Antibody mutations at a helical surface of nitrogen regulatory protein P-II

A helix-borne glutamate of the target, nitrogen regulatory protein P-II from Thiomicrorhabdus, sat among aromatic side chains of the starting antibody Fv. All structures and binding outcomes described here were computed, and none came from experiment.

Target sequence: MPVVTHDEKVIQIITSSSLESRLIDTFEKIGITGYTAFNVRGNGDSGIQDSHIDADTNILLMIVTNPESYVRLMEALNKYKRRGQHLMVFSMNTEVLS

Starting antibody: VH: DVQLKQSGSSLVQPSQSLSVTCTVSGFSLSSNQVHWVRQSPGKGLEWLGVIYKSGSTDYNAAFISRLSITKDNSKSQVFFKMNSLQARDTAIYYCARQTISPSYSSWDVYWGQGTSVTVSS VL: DIQVTQTPSSLSASLGGKVTITCKTSQDVKGLIAWYQHKPGKGPRLLIHYASKLQPGIPSRFSGSGSGRDYSFSISNLEPEDIATYYCLQYFTGDTFGGGTKLEIK

H: and L: mark the antibody's heavy and light chains, each numbered sequentially, and unprefixed residues belong to the target. The glutamate, E68, hydrogen bonded to L:H49 and L:Y91 and lay against L:Y50. Other light-chain residues covered V71, R72 and E75, while CDR-H2 met E28 and K29. Each design was compared with the parent sequence, the best obtained up to that point.

Design 1. Mutating Y to A at position H:52, K to Q at H:53, S to Q at H:103 and Y to F at L:91 gave far lower predicted affinity. No reliable pose emerged. The mutations removed the ring that lay against E28 and K29 and the hydroxyl available to E68, and either loss may have contributed.

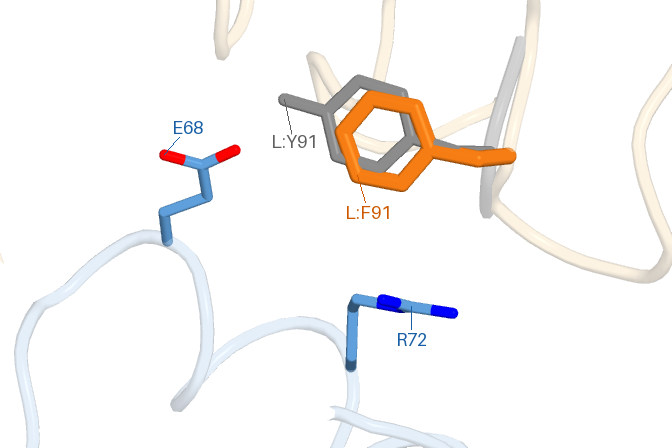
Y to F at L:91, overlaid on the parent pose near E68 and R72, with the old side chain gray, the new one orange and target residues blue. The close-ups each come from a single predicted structure, whose polar contacts are dashed; the text counts only contacts that most of the models share.

Design 2. With D to F at position H:58, S to P at H:101, Y to F at H:104 and Y to R at L:50, the antibody was expected to be a much weaker binder. It could not be placed with confidence. The CDR-H3 residues had only grazed the target, so losing the H:D58 salt bridge to K29 or the L:Y50 ring against E68 seemed the likelier cause.

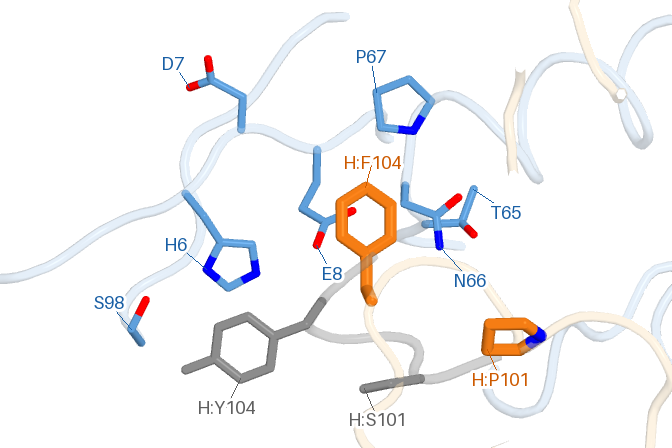
Y to F at H:104 and S to P at H:101, overlaid on the parent pose near E8, N66 and S98.

Design 3. Changing V to I at position H:34, S to R at H:101, Y to G at H:104 and V to I at L:29 left predicted affinity about level, and the parent sequence was retained. H:34 and L:29 had no lasting contacts before or after. H:R101 only brushed N66 and E68, and H:G104 gave up marginal contacts, suggesting that these positions contributed little in this pose.

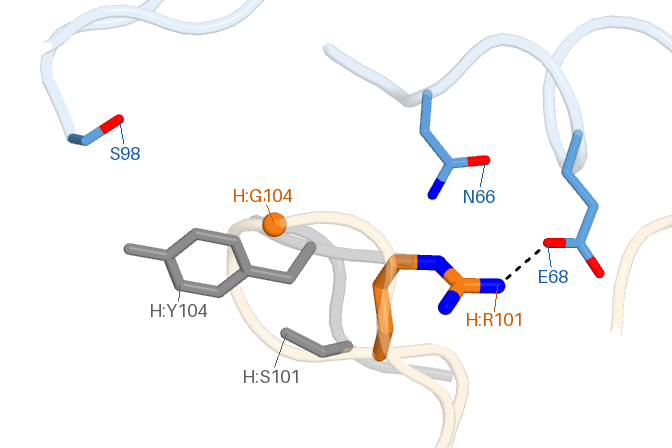
Y to G at H:104 and S to R at H:101, near N66, E68 and S98.

Design 4. W to Y at position H:107 was computed to be favorable and gave a new parent sequence. The tryptophan had skimmed E68, whereas the tyrosine made no persistent contact. The pose shifted, bringing H:S103 against G31 and forming hydrogen bonds from H:S101 to R72 and from H:Y104 to E8. The benefit therefore appeared to be indirect, through a reseating of CDR-H3.

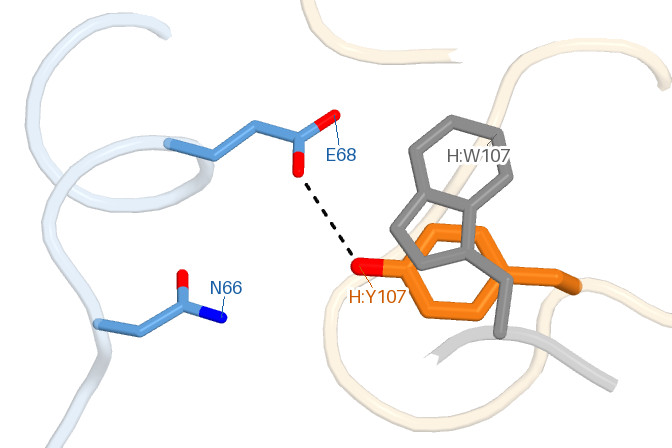
W to Y at H:107, near N66 and E68.

Design 5. Predicted affinity was higher after reverting Y to W at position H:107 and mutating L to I at L:32 and F to L at L:92, and all were carried forward. The pose moved again, and H:W107 now hydrogen bonded to E68. Both light-chain replacements preserved their predecessors' packing, while L:K30 gained a salt bridge to E75 and L:Y50 reached P67. These gains apparently outweighed the loss of the H:S101 bond to R72 and of heavy-chain packing at E28 and G31, though no single mutation could be credited.

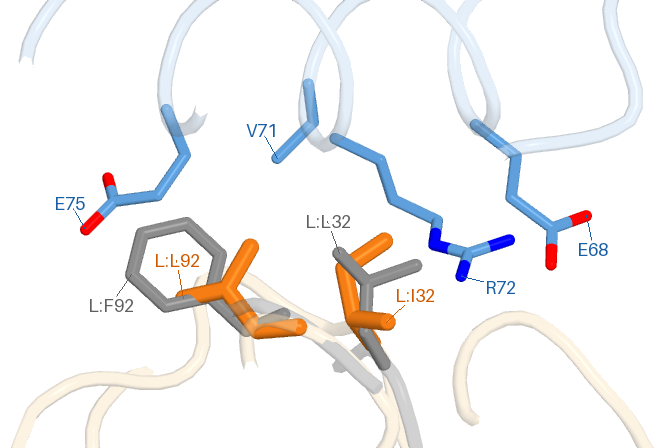
L to I at L:32 and F to L at L:92, beside E68, V71, R72 and E75.

Design 6. Y to N at position L:91 was predicted to diminish binding. Asparagine kept the backbone hydrogen bond to R72 and added a side-chain one, but lost the bond to E68 and the packing against both residues. New heavy-chain contacts with D25 and E28 did not compensate. This suggested that the site needed the reach and flat surface of tyrosine as well as a polar group.

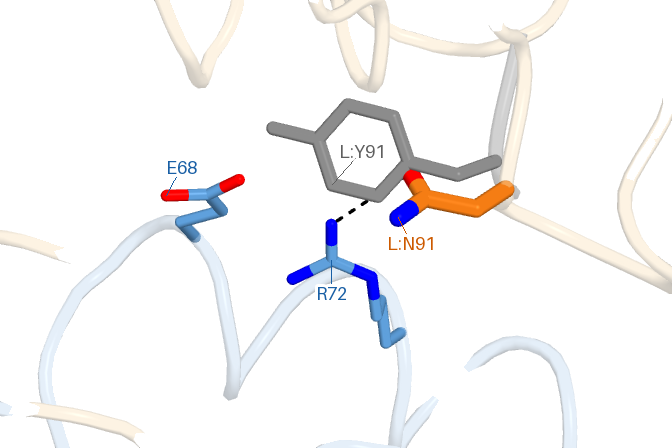
Y to N at L:91, beside E68 and R72.

Design 7. Combining Y to V at position H:52, I to E at H:100 and L to M at L:92 lowered predicted affinity. Valine and methionine retained the earlier packing. H:E100, however, replaced a contact on G31 with a negative charge close to E28, a plausible source of repulsion. The links from H:W107 to E68 and from L:K30 to E75 also disappeared.

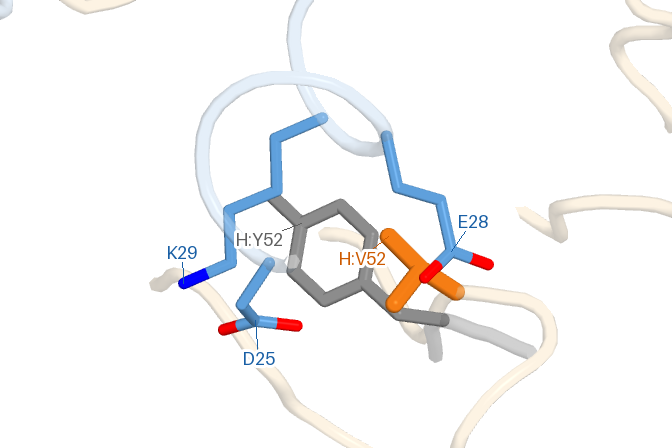
Y to V at H:52, near D25, E28 and K29.

Design 8. The mutations K to P at position H:53, I to Q at H:100, P to K at H:102 and Y to G at H:104 were predicted to boost binding, and this became the parent sequence. H:Q100 hydrogen bonded to N66, E68 and S69, as a neutral amide that both donates and accepts can do. H:P53 still lay against E28 but lost the backbone bond, while H:S54 began bonding to E28 through backbone and side chain. H:K102 made no lasting contact, H:G104 surrendered packing on E8 and N66, and H:Y52 slipped off E28. The new hydrogen bonds probably explained the gain, although no mutation was tested alone.

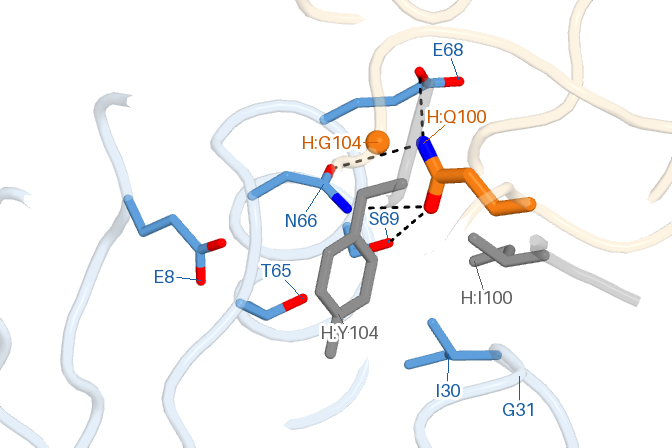
I to Q at H:100 and Y to G at H:104, near E8, G31, N66, E68 and S69.

Design 9. S to I at position H:103 was computed to be roughly neutral and was not adopted. Serine had made only glancing contact with the target's H6 and N66, and isoleucine found no steady partner. H:Y52 regained its packing on E28 without evident benefit.

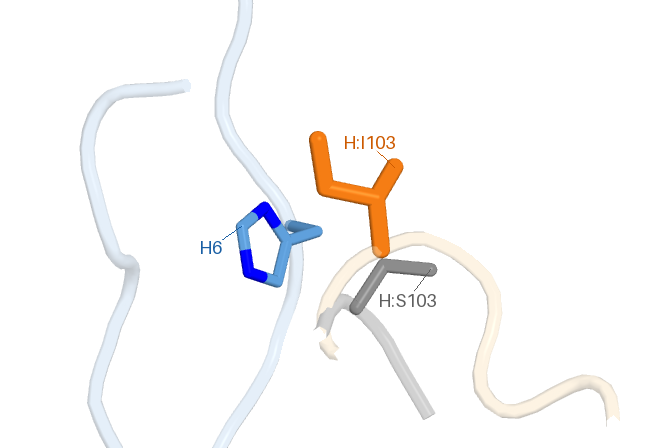
S to I at H:103, near target residue H6.

Design 10. For Y to R at position L:50, predicted affinity was far lower. Arginine lay against E68 without forming a salt bridge, and the contact with P67 was lost. So were the H:W107 bond to E68, the L:K30 bridge to E75 and the packing of L:Y91 on R72. The ring thus seemed to support the surrounding interface, consistent with design 2, which included the same mutation.

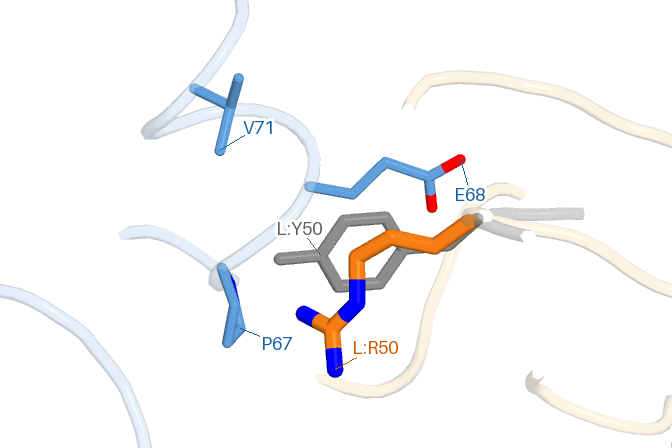
Y to R at L:50, beside P67, E68 and V71.

Design 11. Mutating Q to G at position H:33, Q to I at H:100 and K to Y at L:30 was computed to be unfavorable. Each removed a polar interaction: H:33 with the K29 backbone, H:100 with N66, E68 and S69, and L:30 with E75. L:Y30 still covered V71, and H:Q98 took over bonding to the K29 backbone, but this apparently did not offset the losses.

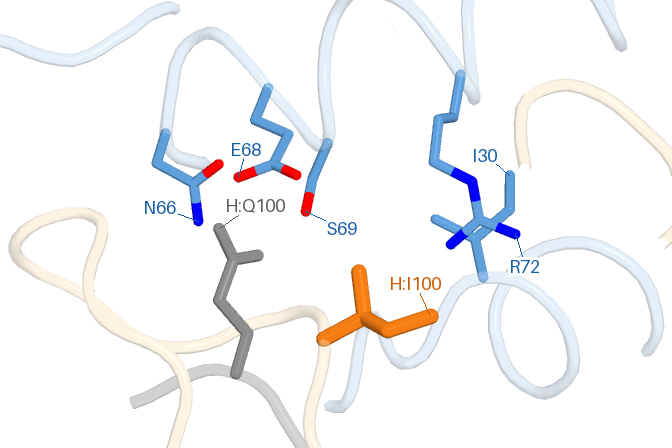
Q to I at H:100, near I30, N66, E68 and S69.

Design 12. S to A at position H:56, D to Y at H:58, G to N at H:104 and K to R at L:30 were together predicted to diminish binding sharply. H:56 and H:104 lost only faint contacts. H:Y58 packed and hydrogen bonded with K29 but could not pair with its charge, and L:R30, although still positive, did not bridge to E75. Losing both salt bridges probably outweighed a new bond from L:T93 to K79.

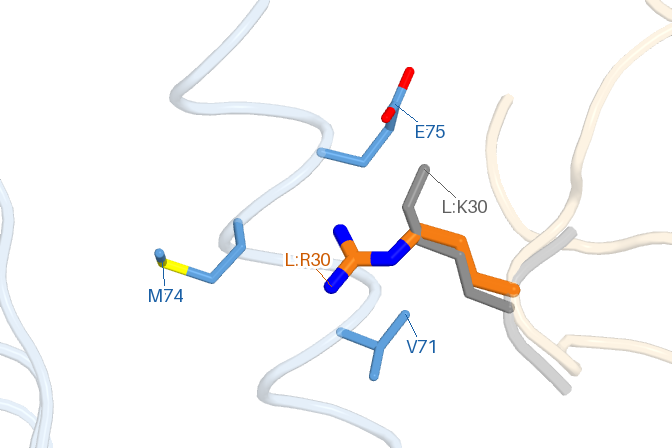
K to R at L:30, near V71, M74 and E75.

Design 13. The variant with Y to D at position H:52, S to R at H:103 and I to F at L:32 was expected to be a far weaker binder. Its pose was too uncertain to assign contacts. Aspartate removed the ring against K29 and may have been repelled by E28, while phenylalanine may have crowded V71 and R72.

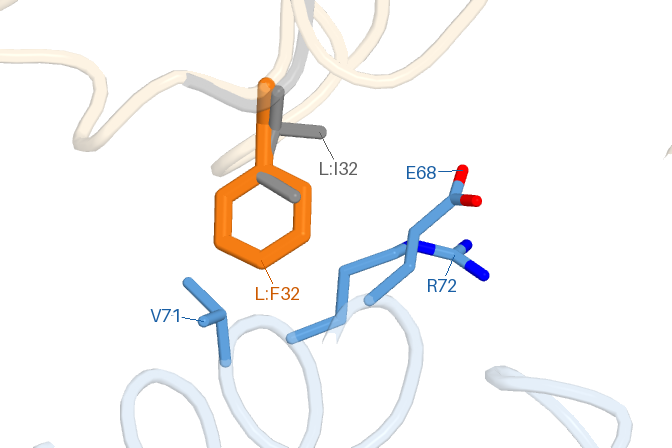
I to F at L:32, overlaid on the parent pose near E68, V71 and R72.

Design 14. Predicted affinity fell steeply with Y to F at position H:52, S to V at H:54 and L to F at L:92. The phenylalanines maintained packing on K29 and E75, respectively, but H:V54 lost the hydrogen bonds to E28. The H:D58 and L:K30 salt bridges also broke, so the cost appeared to lie in polar contacts.

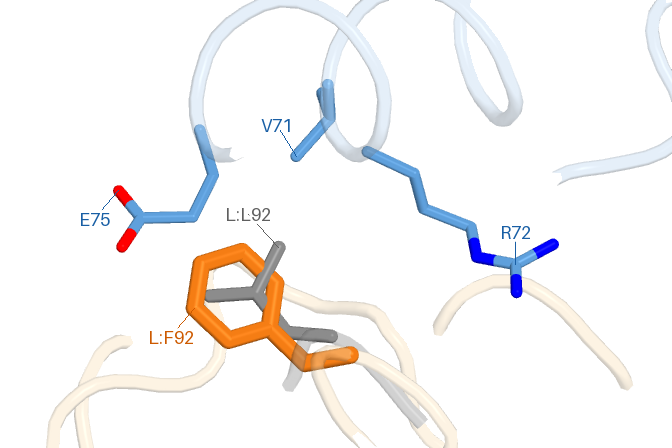
L to F at L:92, beside V71, R72 and E75.

Design 15. Changing W to H at position H:107, I to W at L:32 and Y to E at L:91 was computed to be highly unfavorable. No dependable pose was found. H:W107 and L:Y91 had both packed and hydrogen bonded with E68, which a glutamate at L:91 would probably repel. Tryptophan may also have been too bulky at L:32.

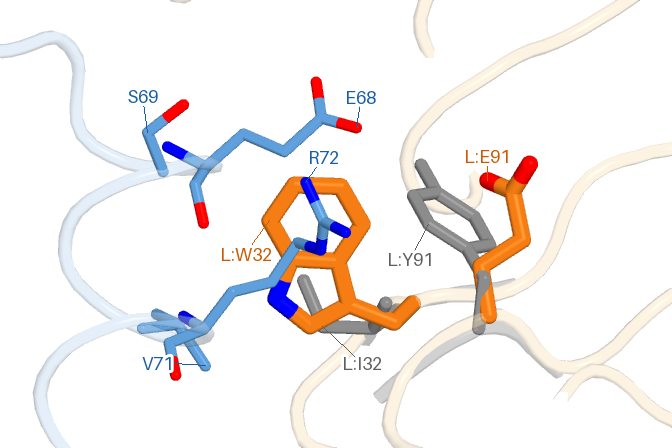
I to W at L:32 and Y to E at L:91, overlaid on the parent pose near E68, V71 and R72.

Design 16. Y to E at position H:52, G to Q at H:104, I to T at L:32 and L to N at L:92 gave much lower predicted affinity. The binding orientation was unresolved. Polar groups replaced side chains that had packed against K29, V71, R72 and E75, which plausibly disrupted both parts of the interface.

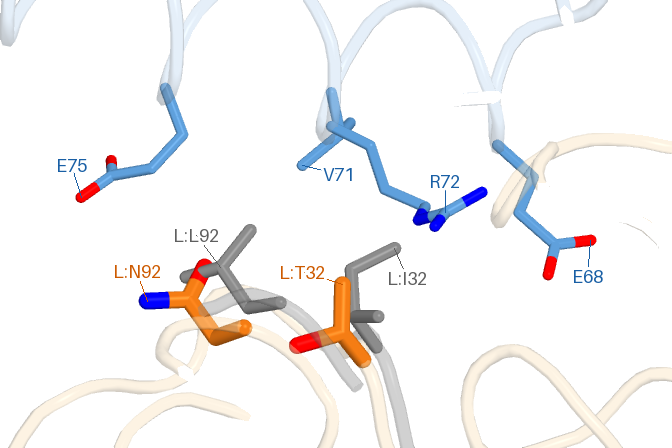
L to N at L:92 and I to T at L:32, overlaid on the parent pose near V71, R72 and E75.

Design 8 was the best overall, with far higher predicted affinity than the starting antibody and a moderately confident modelled interface. It retained H:P53, H:Q100, H:K102, H:G104, L:I32 and L:L92.

Final antibody: VH: DVQLKQSGSSLVQPSQSLSVTCTVSGFSLSSNQVHWVRQSPGKGLEWLGVIYPSGSTDYNAAFISRLSITKDNSKSQVFFKMNSLQARDTAIYYCARQTQSKSGSSWDVYWGQGTSVTVSS VL: DIQVTQTPSSLSASLGGKVTITCKTSQDVKGIIAWYQHKPGKGPRLLIHYASKLQPGIPSRFSGSGSGRDYSFSISNLEPEDIATYYCLQYLTGDTFGGGTKLEIK

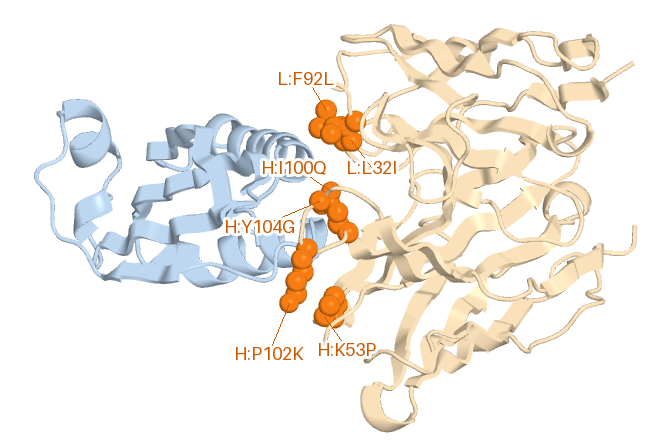
The final complex, with the target pale blue, the antibody pale orange and side chains that differ from the start as orange spheres.

The predictions favored surrounding E68 with aromatic surfaces and hydrogen-bond donors: L:H49, L:Y50, L:Y91, H:W107 and a neutral amide at H:100. Single mutations supported both tyrosines, whereas most other preferences were inferred from combinations. Medium-sized aliphatic residues at L:32 and L:92 suited V71, R72 and E75. Salt bridges from L:K30 to E75 and from H:D58 to K29 flanked the site, with H:Y52 packing on K29 and the H:S54 hydroxyl bonding to E28. The predictions disfavored arginine at L:50, asparagine at L:91 and combinations that broke those bridges, introduced acids near E28 or E68, or put large rings at L:32.